# Strand pairing and helix packing in a minibinder against TusC

An exposed β-strand edge poses two chemical problems at once. Its backbone amides and carbonyls need hydrogen-bonding partners in the correct register, while the nonpolar side chains beside it need a complementary surface that excludes water. At this site on the bacterial sulfurtransferase complex subunit TusC, charged residues also border the nonpolar patch, so a binder had to accommodate all of these groups together. The structures and binding effects described here all came from a structure prediction model, and none was measured in a laboratory.

Target sequence: MAKKVAIVVSKAPYGSAIMGEAFRAAMGLPSVGLETNVVLEGDAVFALLKNQKPKEALDFGSLHDAWLQFEDYGFSLYVHKPSVEARGLTCEQLSHCQTLDDAEFKKMLRDMDAILRF

Starting minibinder, 93 residues: SFSEAAKKLFDDLSDQGGDLKVYYDTDDDGTQYYVFYFEDDDDETILKLREDFIENDDDSDTETTILYLLEEFFRSFGDDYLFDAFEAFLRRA

Computed backbone of the complex, before any changes:
Amino acid sequence: MAKKVAIVVSKAPYGSAIMGEAFRAAMGLPSVGLETNVVLEGDAVFALLKNQKPKEALDFGSLHDAWLQFEDYGFSLYVHKPSVEARGLTCEQLSHCQTLDDAEFKKMLRDMDAILRF
Amino acid sequence: SFSEAAKKLFDDLSDQGGDLKVYYDTDDDGTQYYVFYFEDDDDETILKLREDFIENDDDSDTETTILYLLEEFFRSFGDDYLFDAFEAFLRRA
Repeated sequence: MAKKVAIVVSKAPYGSAIMGEAFRAAMGLPSVGLETNVVLEGDAVFALLKNQKPKEALDFGSLHDAWLQFEDYGFSLYVHKPSVEARGLTCEQLSHCQTLDDAEFKKMLRDMDAILRF
Repeated sequence: SFSEAAKKLFDDLSDQGGDLKVYYDTDDDGTQYYVFYFEDDDDETILKLREDFIENDDDSDTETTILYLLEEFFRSFGDDYLFDAFEAFLRRA
């Protein structure tokens, strides 16, 4: 039976390297047979904003493009709907918007064999 | 068994007093976990492993899965010494 893993990312795509570490985990874990589910919550939702940046000062635009490759890497990608709404964002502003409300998010985490939180 | 060895390792890690902490915790819905974190980690990176995932599966797939999860967890901190010690322990001296 395939093991289920959630990767929960809470930190913004700028100001630290932690989201890059989370993406590296999301890229690698499917290849070892894990059903991998990524949830962007809190400030991490900014990683999916459309048209958000030139590359000059910070390279978080590459994380936007990286996350969008999720189907090719074989993981599922979700956003926490209350986090999106709390930041004044809509799904139309995001390049990918498969949402989880609080109840759906809690249910997903209860079904996981392991949870990595970044 | 692997589950017994894994639990003993987790208990030994929690007793060693290093930067890595491991503890047993129960969620608000009664689900039980081994929780791993680094005490001085400003980013608050956490790995949670369900107890029954460890307890109810003694095959090599479970051991391999735990090793990969720990590898990703240790890699986010750039701390290879604990990963090397843990991997050597799982290979069984």

In the starting model, the binder's third strand paired with the target through backbone hydrogen bonds, joining binder Ile46, Lys48 and Arg50 to target Arg117, Ile115 and Asp113, respectively. The binder's second helix lay across target Val5, Ala25, Leu29, Val32, Leu34 and Leu116. Each trial applied one or more swaps to the reference, meaning the best design up to that point, and was judged against it. All swaps were in the binder.

## The paired strand and its flanking loops

The first trial, p.Leu47Val, shortened a residue in the middle of the pairing strand that packed against target Leu116. Predicted binding was greatly reduced, and the model could no longer place the binder with confidence. Valine generally suits β-strands, so the likelier problem was reach: its shorter side chain may have left a gap against Leu116. The starting design remained the reference.

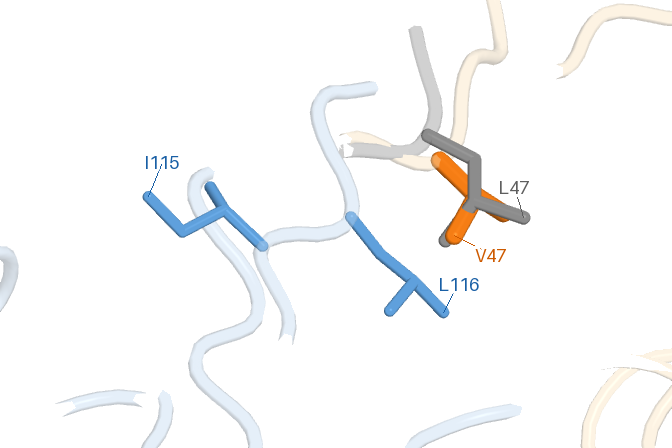
The p.Leu47Val swap beside target Ile115 and Leu116, with the old side chain in gray, the new one in orange and target residues in blue. Throughout, dashed lines are the polar contacts of just the one model drawn; the discussion ignores those that don't recur across predictions.

In the loop after that strand, p.Phe53Ile replaced a ring that rested on target Lys3 and Asp113. By the model, the variant was about as likely to bind as the reference, and it was set aside. Isoleucine touched the same residues, although binder Thr45 lost its contact with target Phe118 and binder Arg50 its hydrogen bond to the backbone of target Arg110. A bulky aliphatic group could apparently stand in for the ring.

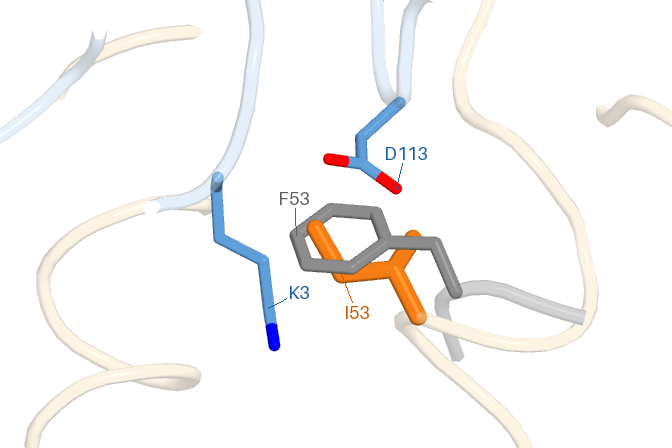
The p.Phe53Ile swap with target Lys3 and Asp113.

The swap p.Asp43Arg reversed a charge in the loop preceding the strand, where the aspartate lay against target Ile18. This variant outperformed the reference in silico and replaced it. Arginine still packed on Ile18, while binder Leu69 lost contact with target Val5. These contacts did not explain the gain, but a positive side chain may have been a better neighbour for the nearby target Glu21.

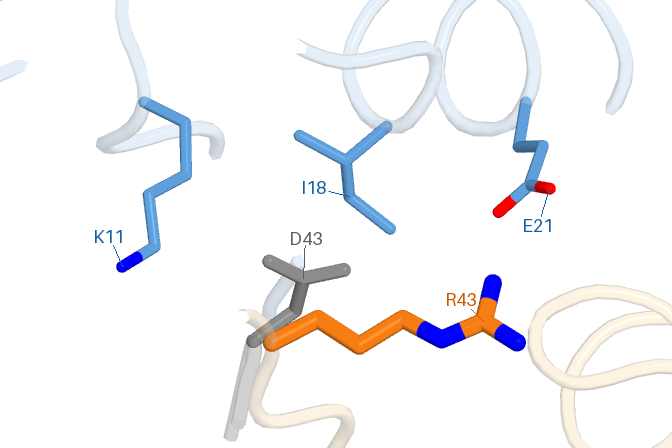
The p.Asp43Arg swap with target Lys11, Ile18 and Glu21.

Two strand swaps, p.Lys48Glu and p.Arg50Lys, were then combined. Lys48 paired with the backbone of target Ile115, and Arg50 met target Asp113 through backbone pairing, packing and a salt bridge. Predicted binding was essentially unchanged, and neither swap was kept. The backbone pairing survived, and Glu48 formed a salt bridge with target Arg117. Lys50 gave up the bridge to Asp113 but hydrogen-bonded to the backbones of target Arg110 and Met112, while binder Glu44 gained a bridge to target Lys11. Gains and losses may have cancelled.

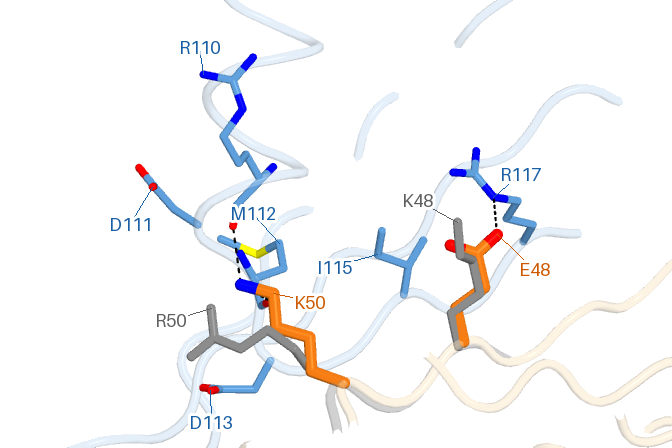
The p.Arg50Lys and p.Lys48Glu swaps with target Arg110, Asp111, Met112, Asp113, Ile115 and Arg117.

## The helix and the strand beside it

In the second helix, p.Asp61Glu lengthened an acidic residue that had no steady contact with the target. The variant performed on a par with the reference in silico and was not retained. Glutamate only grazed target Val32, which presumably buried too little surface to matter.

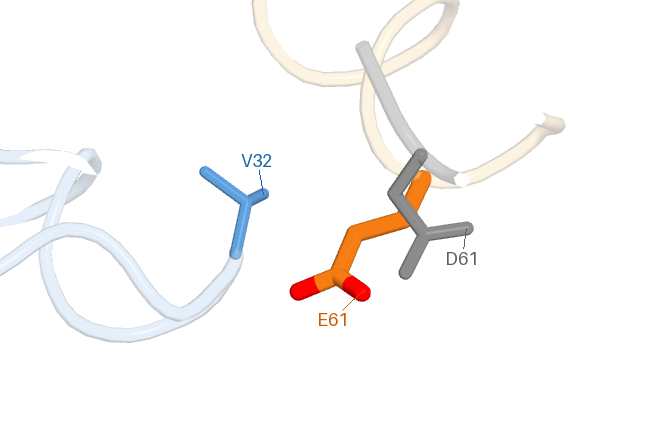
The p.Asp61Glu swap near target Val32.

The next trial paired p.Phe53Asp with p.Tyr68Asp, replacing the loop ring that lay on target Lys3 and Asp113 and a helix ring that lay on target Val32. The model found this design far less likely to bind and gave it no reliable placement, so it was discarded. Both swaps exchanged a broad packing surface for a small carboxylate that is costly to bury, and Asp53 might also have been repelled by Asp113. Their separate effects could not be resolved.

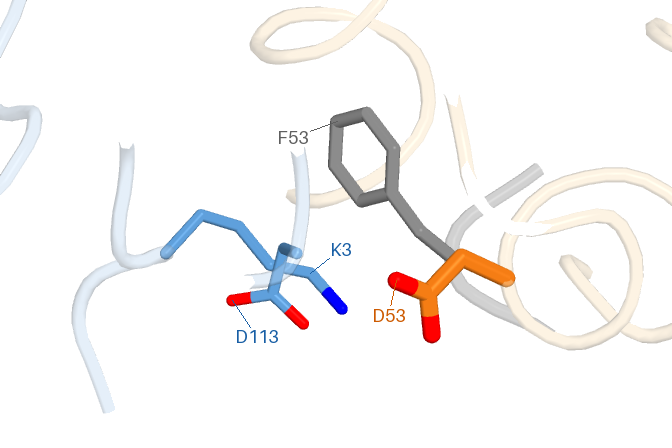
The p.Phe53Asp swap with target Lys3 and Asp113.

Another trial combined p.Arg43Asn, at the loop contact with target Ile18, and p.Leu47Val, at the strand contact with target Leu116. It underperformed the reference by a wide margin in silico and was dropped. No dependable pose emerged. Since Val47 alone had already produced such a result, the trial said little about asparagine at position 43.

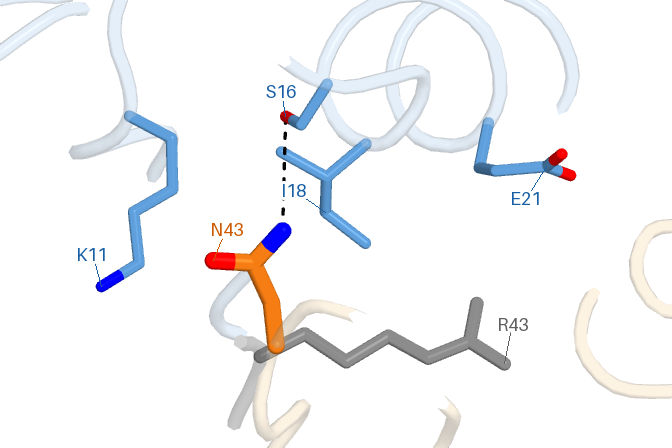
The p.Arg43Asn swap with target Lys11, Ser16, Ile18 and Glu21.

The adjacent swaps p.Leu47Tyr and p.Lys48Met altered the residues that packed on target Leu116 and paired with target Ile115. Predicted binding was sharply reduced, the docking became uncertain, and the reference stood. Methionine could in principle preserve the backbone hydrogen bonding, which cast suspicion on the large, rigid tyrosine. Together with the valine result, this suggested a space closely fitted to leucine, although Tyr47 was never tested alone.

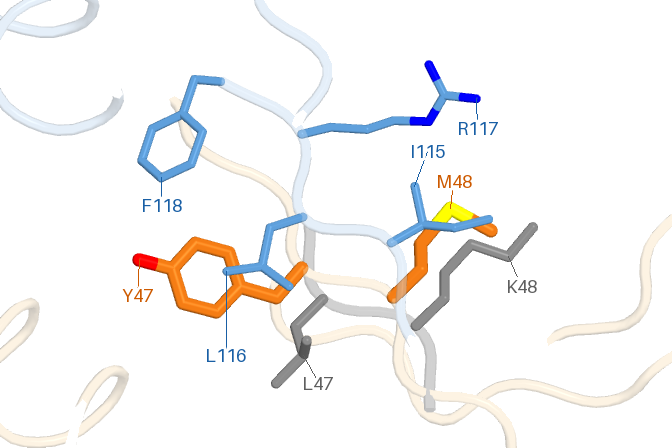
The p.Lys48Met and p.Leu47Tyr swaps with target Ile115, Leu116, Arg117 and Phe118.

A trial spanning strand and helix combined p.Ile46Ala with p.Glu72Ile. Ile46 both paired with and packed on target Arg117, whereas Glu72 rested on target Ala25. The model rated binding about equally likely, and the pair was not carried forward. Ala46 kept the backbone bond but lost the packing, Ile72 lay on target Leu29 and Leu116, and binder Arg75 left target Arg24. Either both positions were tolerant, or new nonpolar contact on the helix offset the loss on the strand.

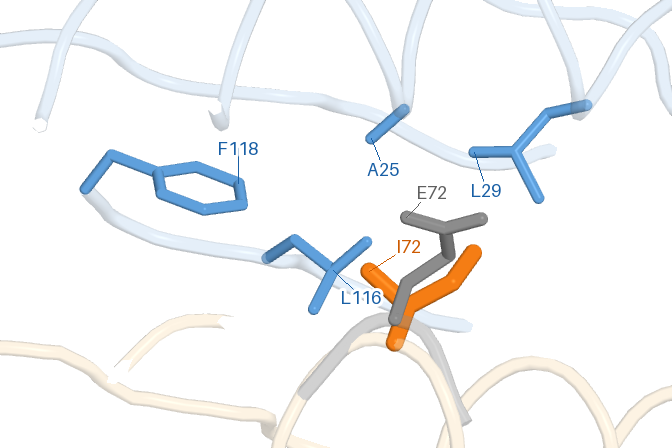
The p.Glu72Ile swap with target Ala25, Leu29, Leu116 and Phe118.

Further along the helix, p.Arg75Glu reversed the charge of a residue that packed against the similarly charged target Arg24. There was no appreciable change in predicted binding, and the reference was retained. Glutamate formed no salt bridge with Arg24 and merely brushed target Glu21, while binder Leu69 regained contact with target Val5. The original repulsion had probably cost little, as is common for charges exposed to water.

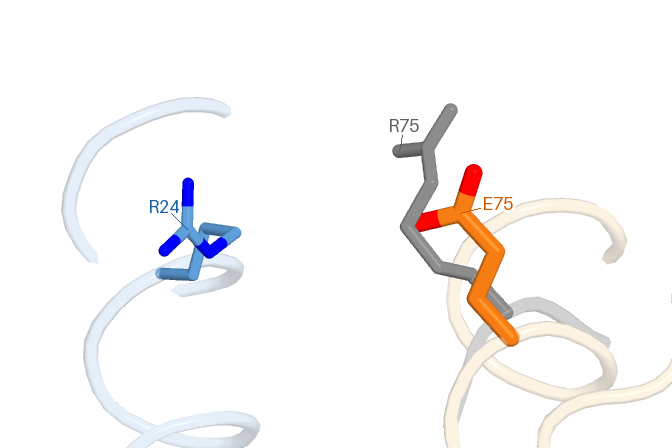
The p.Arg75Glu swap with target Arg24.

## Peripheral positions and the loop after the strand

The swaps p.Asp42Val and p.Glu44Lys removed two acidic side chains from the loop before the strand. Asp42 had made glancing contact with target Lys11, and Glu44 with target Arg117 and Phe118. The variant matched the reference in silico and was left aside. Val42 skimmed target Ile18, Lys44 kept the same faint contacts, and binder Leu69 again reached target Val5. Both loop positions seemed too loosely engaged to have much influence.

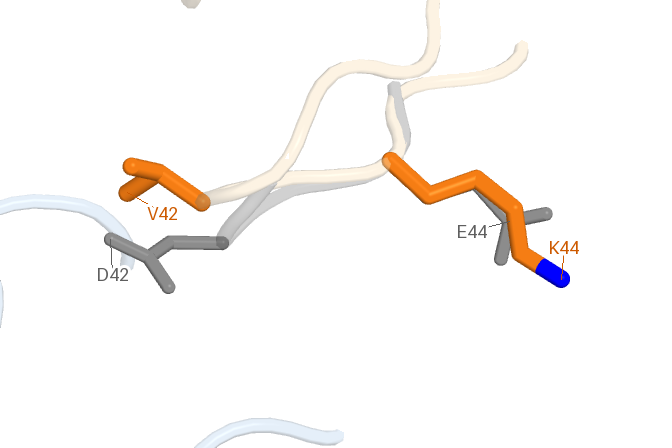
The p.Glu44Lys and p.Asp42Val swaps, with no target residue close enough to be drawn.

The swap p.Phe77Ile changed a residue of the second helix that made no consistent contact with the target. Predicted binding was improved, and the variant, which also carried Arg43, became the reference. Ile77 did not engage the target either. Binder Leu69 packed on target Val5, but that contact had also returned in trials without any gain. The interface thus offered no clear explanation, and an effect on the binder's internal packing was only a possibility.

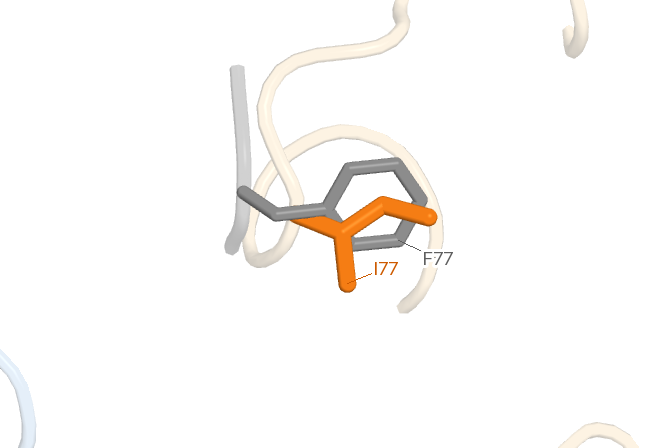
The p.Phe77Ile swap, with no target residue close enough to be drawn.

With p.Phe53Gly, the side chain lying on target Lys3 and Asp113 was removed altogether. The design became much less likely to bind, by the model, and was rejected. It had no well-defined position on the target. Since isoleucine had been tolerated, the position appeared to need nonpolar bulk, though the added flexibility of glycine may also have loosened the loop.

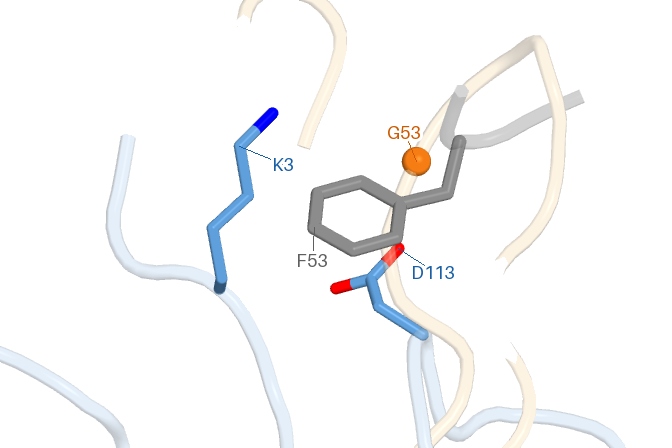
The p.Phe53Gly variant laid onto the earlier design's pose, with target Lys3 and Asp113.

The same region received p.Arg50Thr together with p.Phe53Lys. Arg50 had paired with and packed on target Asp113 and hydrogen-bonded to the backbone of target Arg110, while Phe53 covered target Lys3 and Asp113. Predicted binding fell steeply, no trustworthy complex was obtained, and both swaps were abandoned. Threonine lacked the reach of arginine, and lysine would have put a positive charge beside Lys3. Either could have been responsible, but the result agreed with a nonpolar preference at position 53.

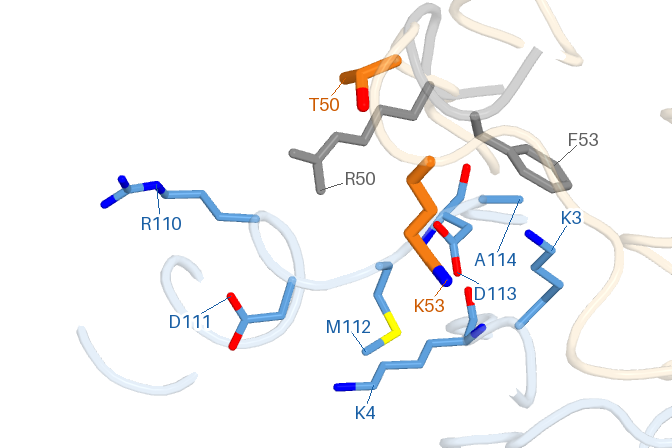
The p.Arg50Thr and p.Phe53Lys variant laid onto the earlier design's pose, with target Lys3, Lys4, Arg110, Asp111, Met112, Asp113 and Ala114.

## The nonpolar core of the interface

Within the helix, p.Glu72Pro replaced the residue resting on target Ala25. The variant severely underperformed in silico and was not adopted. The binder shifted, leaving Pro72 only just in touch with target Glu21 and Phe118. Binder Asp29 lost its packing on target Arg110, and binder Arg43 lost both its contact with target Ile18 and a salt bridge it had made to Glu21 in the reference. Because isoleucine had been accommodated here, the likely cause was helix distortion by proline, which cannot donate a backbone hydrogen bond.

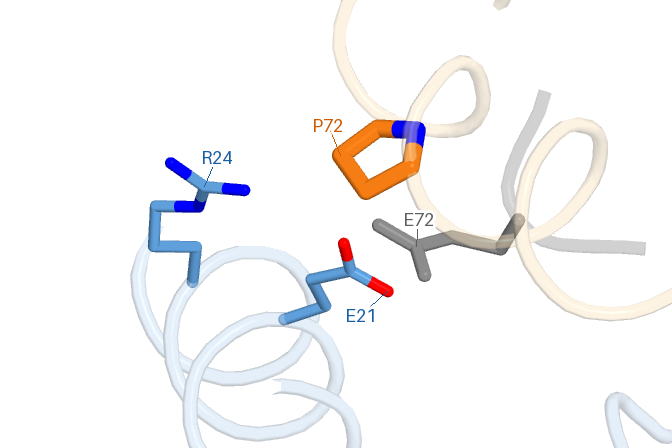
The p.Glu72Pro swap with target Glu21 and Arg24, the old binder laid onto the new pose.

The swap p.Asp61Glu was then combined with p.Leu69Val. Asp61 had no stable partner on the target, whereas Leu69 packed on target Val5 and Leu29. The model judged this design more likely to bind, and it became the reference with both swaps. The pose shifted, placing Val69 on target Ala25 and Leu29, while Glu61 again only grazed target Val32. Binder Thr45 and Asp52 gained backbone hydrogen bonds to target Arg117 and Lys3, respectively, and binder Lys48 now packed on target Ile115. Binder Asp29 left target Arg110, and binder Arg43 no longer packed on target Ile18.

Glu61 alone had made no difference in an earlier background, which pointed to Val69 without excluding a joint effect. The smaller side chain may have let the helix settle differently and extend the backbone contacts at both ends of the strand.

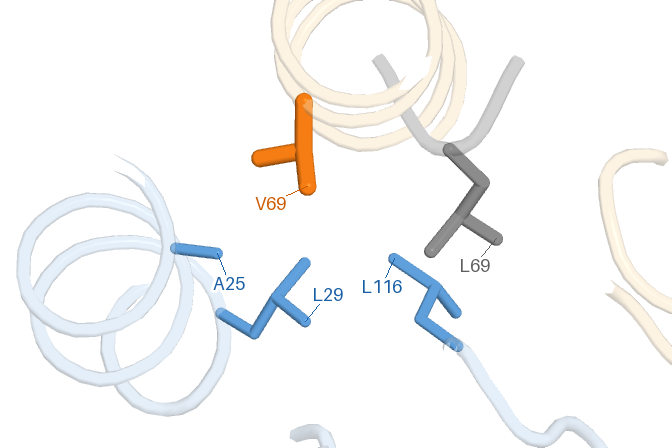
The p.Leu69Val swap with target Ala25, Leu29 and Leu116, the old binder laid onto the new pose.

In this background, p.Lys48Glu was tested alone, at a residue that now both paired with and packed on target Ile115. Predicted binding was reduced, and lysine was kept. Glu48 preserved the pairing and formed a salt bridge with target Arg117, but it lost the packing and the binder moved. Several older contacts returned, including that of binder Arg43 with target Ile18. However, the new backbone bonds of binder Thr45 and Asp52 disappeared, as did the bridge from binder Arg50 to target Asp113. The Glu48 bridge had brought no net gain earlier either, and here it seemingly came at the expense of a better seating.

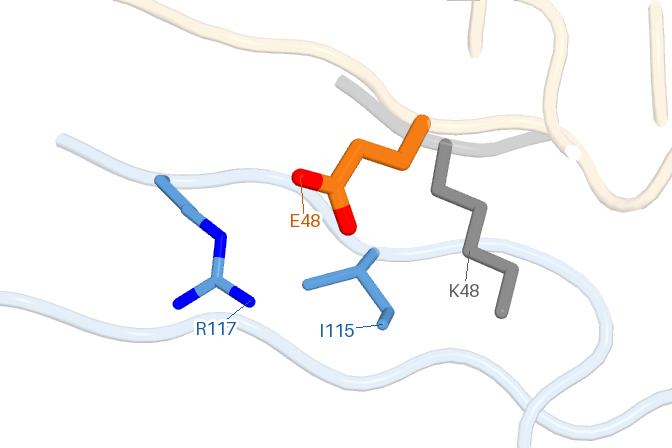
The p.Lys48Glu swap with target Ile115 and Arg117.

The swap p.Phe73Trp enlarged a helix ring that packed on target Leu116, Arg117 and Phe118. This design was far less likely to bind, according to the model, and did not displace the reference. Tryptophan retained only the Leu116 contact, and a new salt bridge from binder Glu72 to target Arg24 did not compensate. The indole was probably too large to lie along the strand as the phenyl ring had.

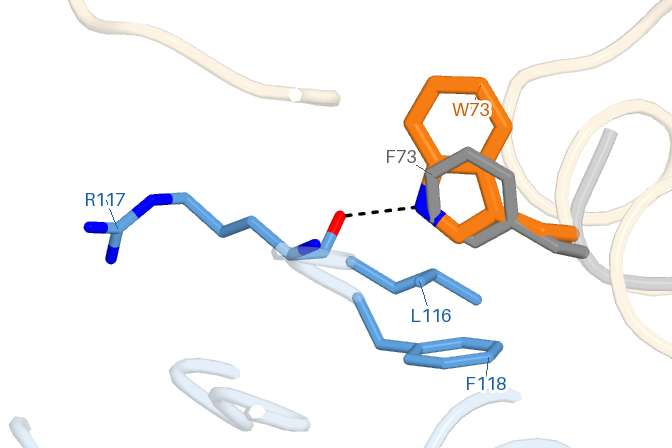
The p.Phe73Trp swap with target Leu116, Arg117 and Phe118.

## The resulting interface

The best design carried p.Asp43Arg, p.Asp61Glu, p.Leu69Val and p.Phe77Ile. It outperformed the starting design by a large margin in silico, and its interface was predicted with confidence.

Final sequence: SFSEAAKKLFDDLSDQGGDLKVYYDTDDDGTQYYVFYFEDDDRETILKLREDFIENDDDSETETTILYVLEEFFRSIGDDYLFDAFEAFLRRA

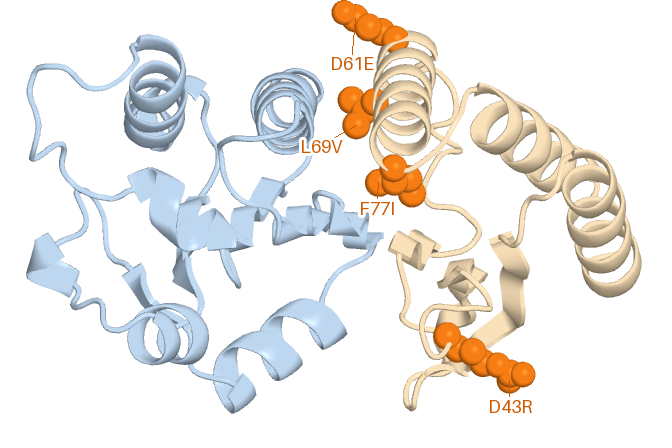
The whole final complex, with the target in pale blue, the binder in pale orange and the side chains that differ from the start as orange spheres.

The predictions favored a binder that paired with the target backbone at Asp113, Ile115 and Arg117 and covered the adjoining nonpolar surface with side chains of the right size. Target Leu116 was central, receiving binder Leu47, Leu70 and Phe73. Leucine was preferred at position 47 and phenylalanine at 73. Position 53 needed nonpolar bulk, and its phenylalanine ultimately touched target Lys3, Val5, Leu34, Asp113 and Ala114. On the helix, the smaller valine appeared to suit position 69, opposite target Ala25 and Leu29. On the strand, lysine was favored over glutamate at 48, and position 50 accepted a long basic side chain near target Asp113. Arg43 and Ile77 each improved predicted binding, although neither had a steady target contact in the final model.

The predictions argued against shortening residue 47, enlarging residue 73, stripping the side chain from 53 or placing proline in the contact helix. Less certainly, they also disfavored a large ring at 47 and charged replacements for the rings at 53 and 68. New salt bridges did not by themselves improve predicted binding, and the model favored keeping the strand paired and the nonpolar surfaces closely fitted.